# Reading a nanobody's interface with a bacterial peptidase M15A domain

The target, a bacterial peptidase M15A C-terminal domain-containing protein: MRSSNFIDWSKIKFFNKKEFKCRCCGNSNISANLVLKLDLARELAETPFIITSGYRCPKHNQEVGGVKDSAHVHGLAVDIAVPDNVARLNILRGLIIAGFRRIGIGKDFIHADIDKSKPNNLWLYPSKAGQAKDK

The starting binder, a nanobody (VHH): QVQLVESGGGLVQSGDSLRLSCTASGRPIRLLAMGWYRQAPGKRRELVADIFPSGKTDYADSVKGRFTISRDNTKDTVYLQMNSLKPEDTAVYYCNAYDYVDERDYWGKGTQVTVSS

Structure prediction before any mutation:
């Protein structure tokens, strides 16, 4: 398998293109490397990944309170639902082993990205109601 | 970094079988997408078969039913069983690994397979 910007979705076991679409415009400008890495992470985690956010167009990113340089705008990020602490542990383990090095921990979700313009980081989102997610 | 060493190539006659091996080092193959490519003289390198971390496999149409890719994760080795060989299978066969962490392809030096009629 050669490094490529093209995604052959027939080779992705656990996800399809529509799971990463922007809810506003329906475009799915998602990185091939992100999807490949995520598929491996899902295999290793042995638990479902429910994608709550993938690609965000600039308009939608602004509407949800995302930062202007959000990895979601470049198709480099995903938010994964976390229904309980066991799922959180399993998802995090899969993401780390699969090579994600930028991970944000929220109360009910995990953000993961492959944005190489930003430093490797593990961060916590505020738990207070009404605060915008890092987007 | 991933290093790949192929073995098992050679000269065989049409209809024969041959088994290629590729041993990886630097990263466990359970974390890699592994594959075999081939290149005949004057032609472009083409995919022969892939095996993904999930165990899912894929084959070029020209080899389906004759070639089988498999792996042994405990030995970090991927195999290509080539049955019912034809002269058109003559090529240098390359082991390939895609490393999800590095986001890069790695290649072996290749092993020659020659099928005489």
């Amino acid at each position: 398998m050669r490094s490529s910007n093209f995604i052959d979705w027939s080779k992705i076991k656990f996800f399809n293109k529509k799971e990463f679409k922007c809810r506003c415009c329906g475009n799915s400008n998602i990185s091939a490397n992100l999807v490949l890495k995520l598929d491996l992470a899902r295999e290793l985690a042995e638990t479902p990944f429910i994608i709550t956010s993938g690609y965000r167009c600039p308009k939608h990113n602004q509407e949800v309170g995302g930062v202007k340089d959000s990895a979601h705008v470049h198709g480099l990020a995903v938010d994964i639902a976390v229904p309980d602490n066991v799922a959180r542990l399993n998802i995090l383990r899969g993401l780390i082993i699969a090579g994600f090095r930028r991970i944000g921990i929220g109360k009910d979700f995990i953000h993961a990205d492959i944005d190489k313009s930003k430093p490797n980081n593990l961060w916590l989102y505020p738990s207070k109601a009404g605060q915008a997610k890092d987007k | 970094q991933v290093q790949l060493v192929e073995s098992g190539g050679g000269l065989v006659q049409s209809g024969d079988s041959l088994r290629l091996s590729c041993t990886a080092s630097g990263r466990p193959i359970r974390l890699l997408a592994m594959g075999w490519y081939r290149q005949a003289p004057g032609k472009r390198r083409e995919l022969v078969a892939d095996i993904f971390p999930s165990g899912k496999t894929d084959y070029a149409d020209s080899v389906k039913g004759r070639f089988t890719i498999s792996r042994d994760n405990t030995k970090d080795t991927v195999y290509l069983q080539m049955n019912s060989l034809k002269p058109e299978d003559t090529a240098v066969y390359y082991c390939n690994a895609y490393d999800y962490v590095d986001e890069r392809d790695y290649w072996g030096k290749g092993t020659q397979v020659t099928v005489s009629s």

The site combines a helical face of the target, where Leu36, Leu40 and Leu44 lie among Asn33, Lys37, Asp39 and Glu43, with the N-terminal stretch from Met1 to Lys13. Gly99 and Lys116 lie in loops near the nanobody's CDR3. Residues are numbered sequentially along each chain, not by an antibody scheme.

Every structure and every effect on binding here is computed, a judgment of a modelled interface rather than a measurement.

## P53Y

What does a tyrosine in place of CDR2's Pro53 do? Predicted affinity is essentially unchanged, and the starting design remains the running best. Proline rests on the target's Leu40, while tyrosine also reaches Asp39 and Glu43 and hydrogen-bonds to Asp39's side chain and backbone. Losses elsewhere may offset this: the binder's Ser54 leaves the target's Lys13, and its Glu103 loses a hydrogen bond to Asn33.

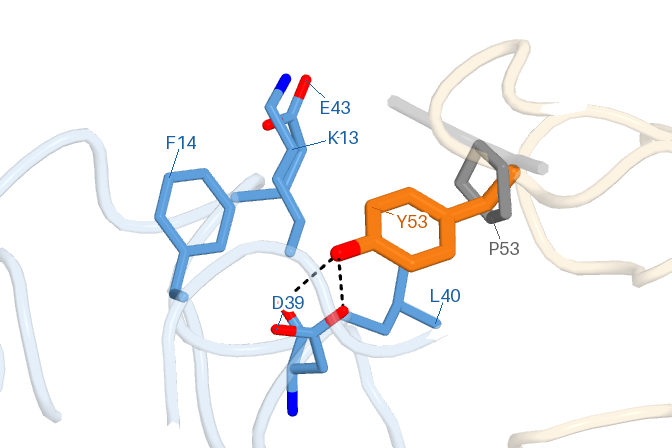
P53Y near target Asp39, Leu40 and Glu43, with the old side chain gray, the new one orange and target residues blue. In every panel, a dashed line is a polar contact in that particular model; only those that persist from model to model count as bonds in the text.

## L31Y

How does tyrosine fare at position 31 in CDR1? The mutant is a poorer predicted binder and is dropped. Leu31 sits against the target's Leu44 and Ile97, a nonpolar patch that may not suit a longer ring with a polar tip. The mutant cannot be placed reliably, so that remains an inference.

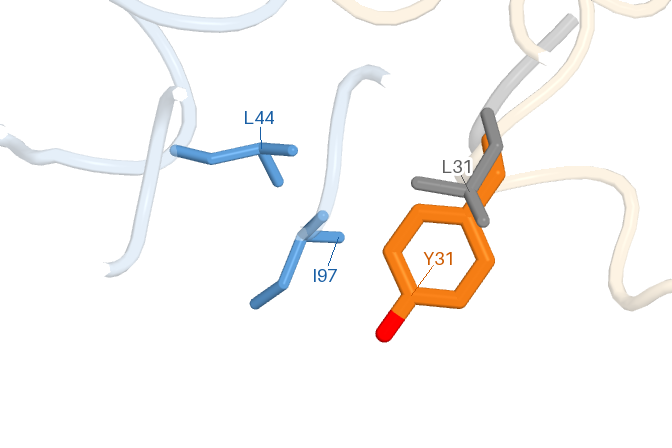
L31Y beside target Leu44 and Ile97.

## T57H

What happens when CDR2's Thr57 becomes histidine? The substitution is predicted to stabilize the complex, and this mutant becomes the running best. Neither residue touches the target consistently, and the binder's Leu31 even loses its contact with Leu44. The contacts do not explain the gain, though an effect on CDR2's shape is conceivable.

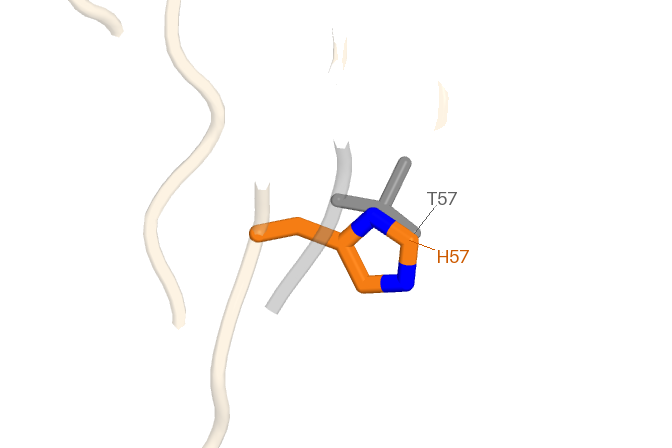
T57H, with no target residue close enough to draw.

## E103N

Can asparagine stand in for Glu103 in CDR3? Predicted affinity falls sharply, so glutamate stays. Glu103 lies against the target's Asn33 and Lys37 and forms salt bridges with Lys37 and Lys116. No dependable pose emerges for the mutant, but a shorter, neutral amide cannot make those bridges, which probably accounts for the fall.

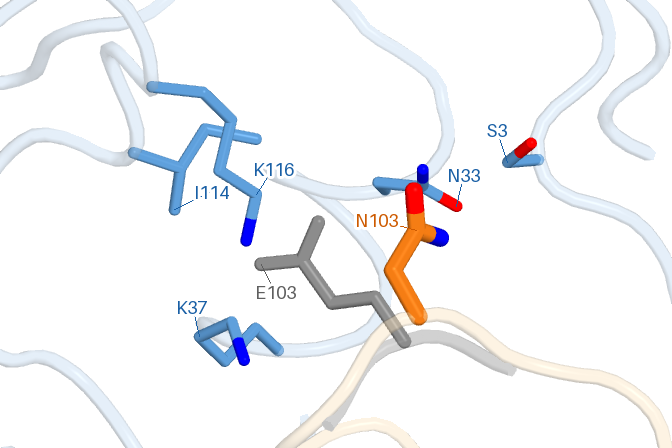
E103N, superimposed on the earlier design's pose, with target Asn33, Lys37 and Lys116.

## K56N

And asparagine for Lys56 in CDR2? This mutant is far inferior by the score and is set aside. In the running best, Lys56 lies along the target's Lys11 and hydrogen-bonds to the backbone of Ser10 and Ile12. Asparagine may be too short to do both, although the mutant's placement is too uncertain to tell.

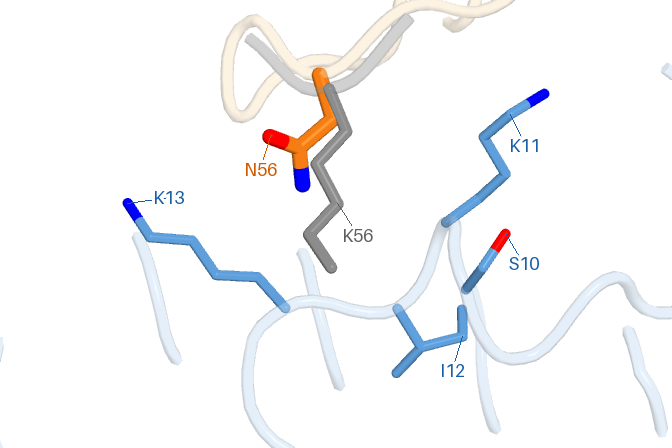
K56N, superimposed on the earlier design's pose, with target residues Ser10 to Lys13.

## Y98I

Is isoleucine a match for Tyr98 in CDR3? It is predicted to destabilize the complex severely, and tyrosine is retained. Tyr98 presses against the target's Met1 and Leu36 while hydrogen-bonding to Asn33. Isoleucine is nonpolar but has neither the flat ring nor the hydroxyl. With no trustworthy model of the mutant, we cannot say which matters more.

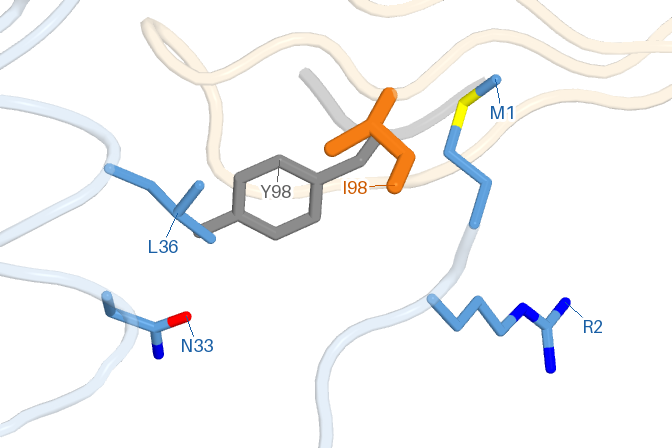
Y98I among target Met1, Asn33 and Leu36.

## P53Y with His57 in place

What does P53Y do in the design that carries His57? Here it gives a far better predicted binder, and the running best becomes P53Y/T57H. As before, tyrosine extends proline's Leu40 contact to Asp39 and Glu43, with hydrogen bonds to Asp39's side chain and backbone. The binder gives up Asp50's salt bridge to Lys11 and Ser54's contact with Lys13.

A ring with a hydroxyl suits this border between nonpolar and acidic surface. Yet the same tyrosine contacts brought no gain earlier, so the benefit seems to depend on His57, in a way the contacts leave unexplained.

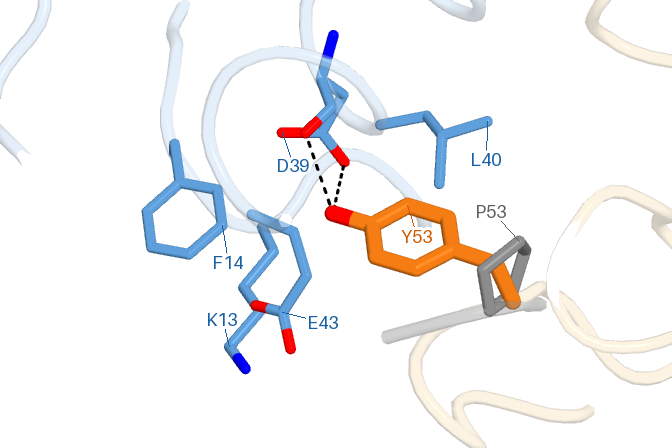
P53Y beside target Lys13, Asp39, Leu40 and Glu43.

## A33Y

What follows if CDR1's Ala33 becomes tyrosine? Predicted affinity falls steeply, and the substitution is discarded. Alanine's methyl group already touches the target's Met1, so there may be little room for a ring. Crowding is only a guess, since the mutant finds no convincing pose.

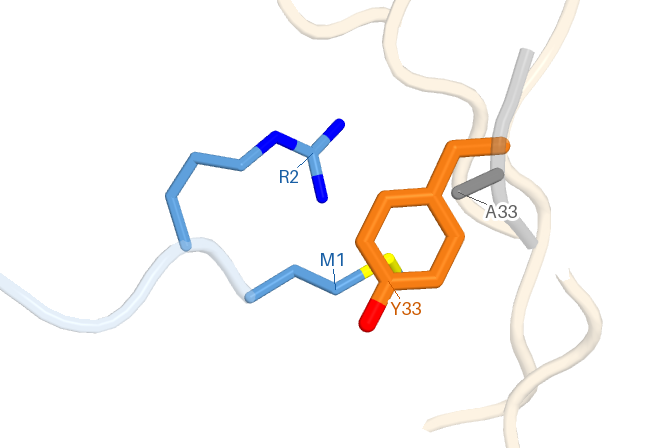
A33Y next to target Met1 and Arg2.

## K56L

How does leucine compare with Lys56? The mutant is inferior by the score, so lysine stays. Leucine still lies against the target's Lys11, but the hydrogen bond to Ser10's backbone disappears. It appears to replace lysine's hydrocarbon stem while offering nothing for the amino tip.

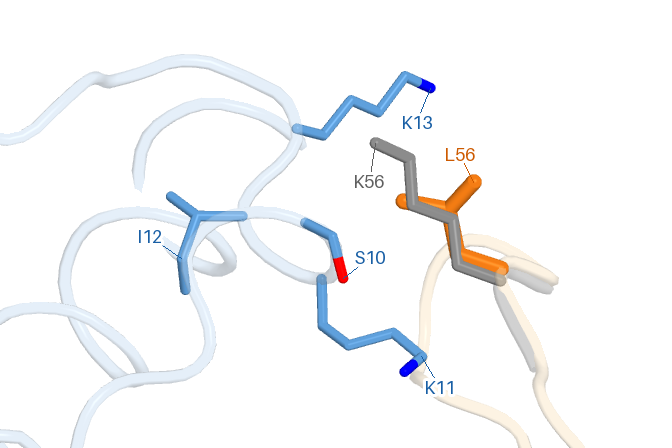
K56L alongside target Ser10 and Lys11.

## L31V

What about valine at position 31? It makes a much poorer predicted binder, without a reliable pose, and is not kept. In the running best, Leu31 rests on the target's Leu40, which the shorter valine may fail to reach. Together with L31Y, this suggests that the spot is particular about size and shape.

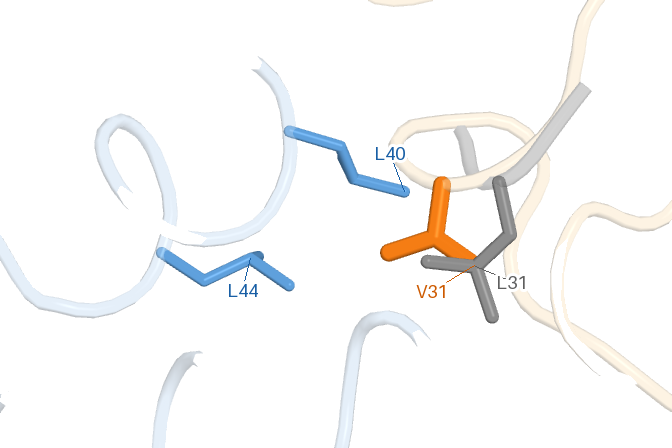
L31V near target Leu40 and Leu44.

## F52T

What comes of exchanging CDR2's Phe52 for threonine? Predicted affinity rises, making F52T/P53Y/T57H the running best. Phenylalanine touches the target's Met1, Lys11 and Leu36, whereas threonine touches only Lys11.

The neighbors rearrange too. The binder's Asp50 regains its salt bridge to Lys11, while its Asp58 loses one and sits near the target's like-charged Asp8. Lys56 trades its hydrogen bond to Ser10 for contact with Lys13. The smaller residue may let CDR2 settle better, but this mixed exchange offers no single cause.

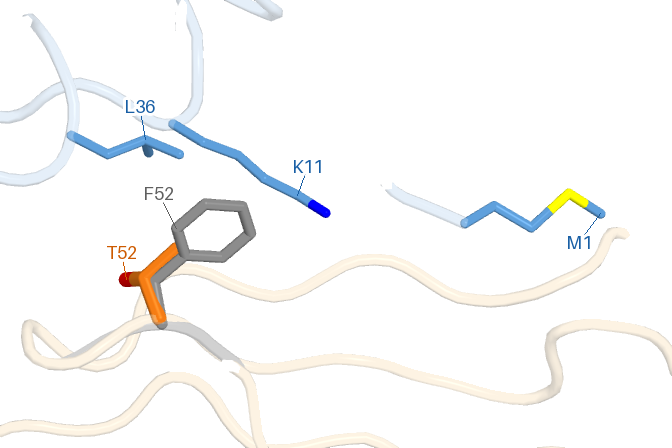
F52T with target Met1, Lys11 and Leu36.

## K56P

How does proline do at position 56? The substitution is predicted to destabilize the complex greatly, and the running best stands. Lys56 now lies against the target's Lys11 and Lys13. Proline lacks that reach and restricts the backbone, possibly distorting CDR2, though the modelled pose is too doubtful to show it.

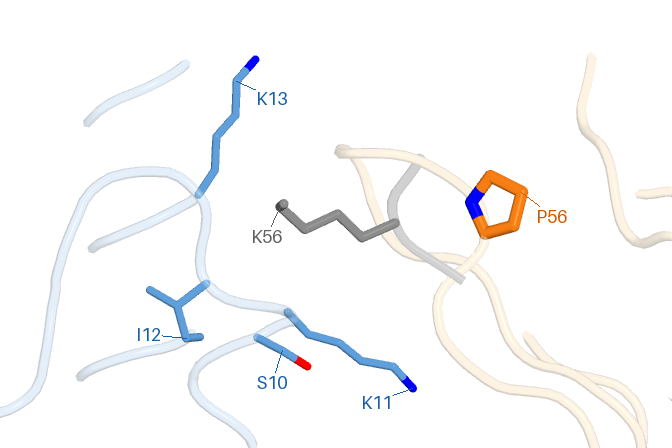
K56P, superimposed on the earlier design's pose, with target Lys11 and Lys13.

## T52K

Does lysine suit position 52? By the score it is far inferior, so threonine remains. Thr52 sits against the target's Lys11, and a lysine here would bring a long, positive side chain up to another. Repulsion or crowding is plausible, but the mutant has no credible pose to confirm either.

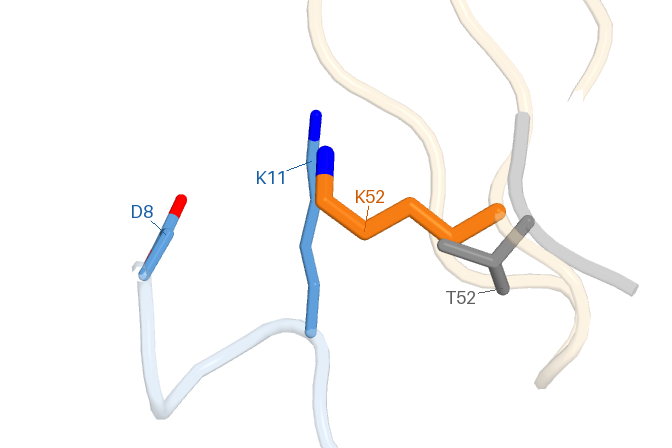
T52K, superimposed on the earlier design's pose, with target Asp8 and Lys11.

## Y100L

Can leucine do the work of Tyr100 in CDR3? Predicted affinity falls a long way, and tyrosine keeps its place. Leucine preserves the backbone hydrogen bond to the target's Lys37 and the contact with Leu40. However, both this position and the binder's Tyr98 lose touch with Leu36. The broad ring seems necessary to cover both target leucines, and may also brace Tyr98.

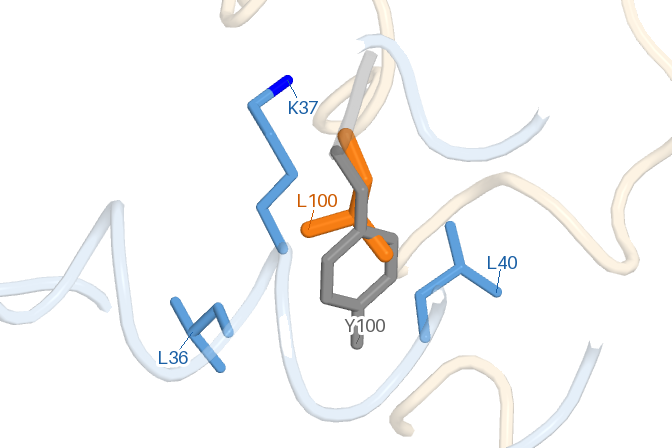
Y100L against target Leu36, Lys37 and Leu40.

## K56F

What does phenylalanine bring to position 56? The result is a poorer predicted binder, which is not carried forward. The ring touches the target's Lys11 and Lys13 just as lysine does, and the binder's Glu103 gains a hydrogen bond to Asn33. These contacts do not account for the decline. Lysine's flexibility or polar tip may matter even where it makes no steady hydrogen bond.

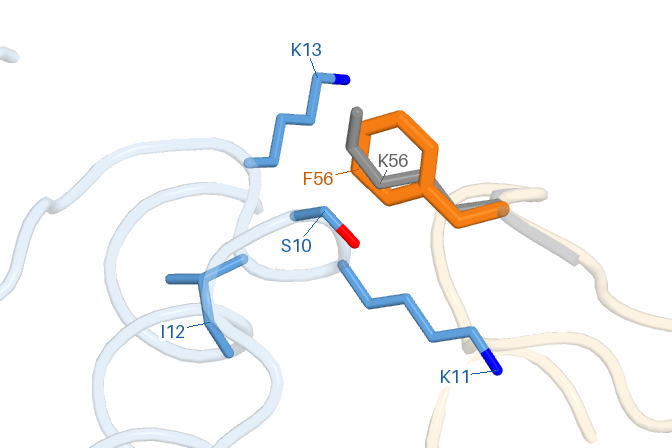
K56F beside target Lys11 and Lys13.

## D50Y

What if Asp50, at the start of CDR2, becomes tyrosine? Predicted affinity holds about level, leaving the running best as it is. The salt bridge with the target's Lys11 gives way to packing against the same residue. The binder's Asp58 also comes to rest on Lys11, while Thr52 loses touch with it. Apparently a ring against this lysine serves about as well as an opposite charge.

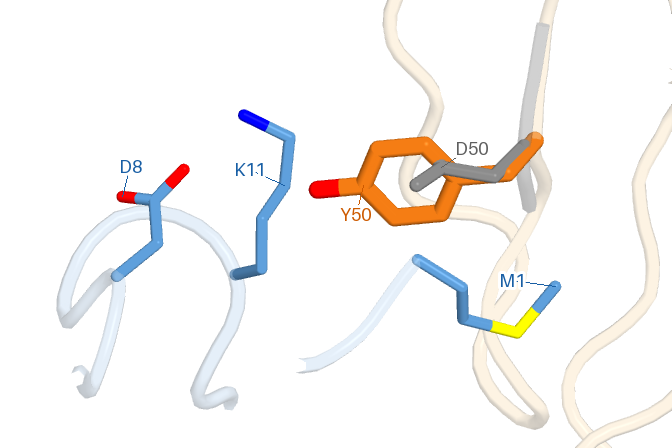
D50Y with target Met1, Asp8 and Lys11.

## V101Q

How does glutamine perform in place of CDR3's Val101? It is predicted to destabilize the complex, so valine is kept. Both residues touch the target's Ala98 and Gly99 and make a backbone hydrogen bond to Lys37, and the mutant adds one from Glu103 to Asn33. The contacts give no reason for the loss, but compact, nonpolar valine may fit this surface or steady the loop better.

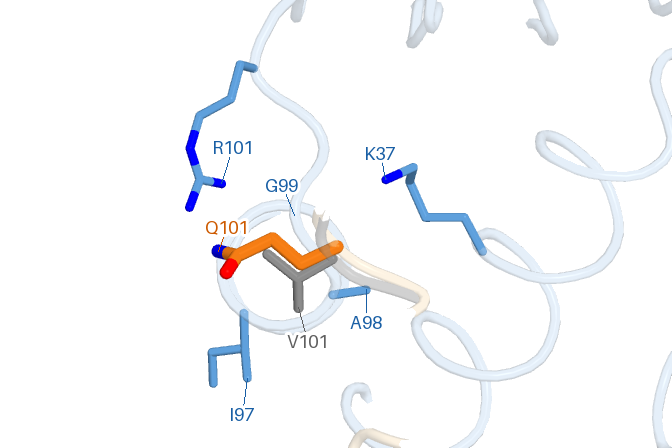
V101Q near target Lys37, Ala98 and Gly99.

## Y53N

What does asparagine do in place of Tyr53? The mutant is a far poorer predicted binder and is dropped. Asparagine touches the target's Leu40 and hydrogen-bonds to Glu43, but loses every contact with Asp39. The binder's Ser54 regains Lys13 and its Glu103 bonds to Asn33, without making up the difference. Polarity alone seems insufficient without tyrosine's reach and broad face.

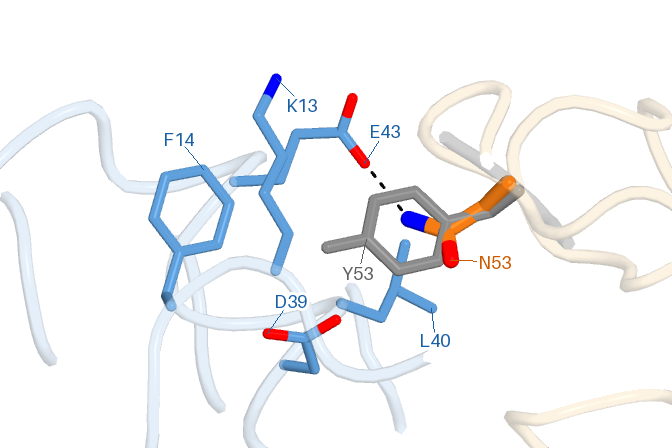
Y53N beside target Asp39, Leu40 and Glu43.

## What this target wants from a binder

The best design overall is F52T/P53Y/T57H, a far better predicted binder than the start, with a confidently modelled interface.

Its sequence: QVQLVESGGGLVQSGDSLRLSCTASGRPIRLLAMGWYRQAPGKRRELVADITYSGKHDYADSVKGRFTISRDNTKDTVYLQMNSLKPEDTAVYYCNAYDYVDERDYWGKGTQVTVSS

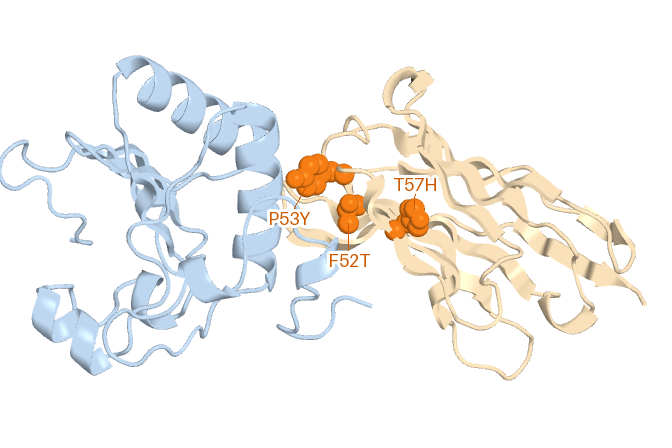
The whole final complex, with the target pale blue, the binder pale orange and the side chains that differ from the start as orange spheres.

On the helical face, the predictions favor tyrosines at binder positions 53, 98 and 100. Together they cover the target's Leu36 and Leu40, while Tyr53 hydrogen-bonds to Asp39 and Tyr98 to Asn33. Leucine is preferred at 31, against Leu40 and Leu44, and valine at 101, against Ala98 and Gly99. Position 103 favors glutamate, paired with the target's Lys37 and Lys116.

Around the target's Lys11, the predictions favor a small threonine at binder position 52 and lysine at 56, while 50 accepts aspartate or tyrosine. His57 belongs with them despite making no steady contact, since Tyr53's predicted benefit appears only in its presence.

The predictions argue against shrinking the three tyrosines, neutralizing Glu103, putting tyrosine or valine at 31, adding bulk at 33, placing lysine at 52 or glutamine at 101, and replacing Lys56.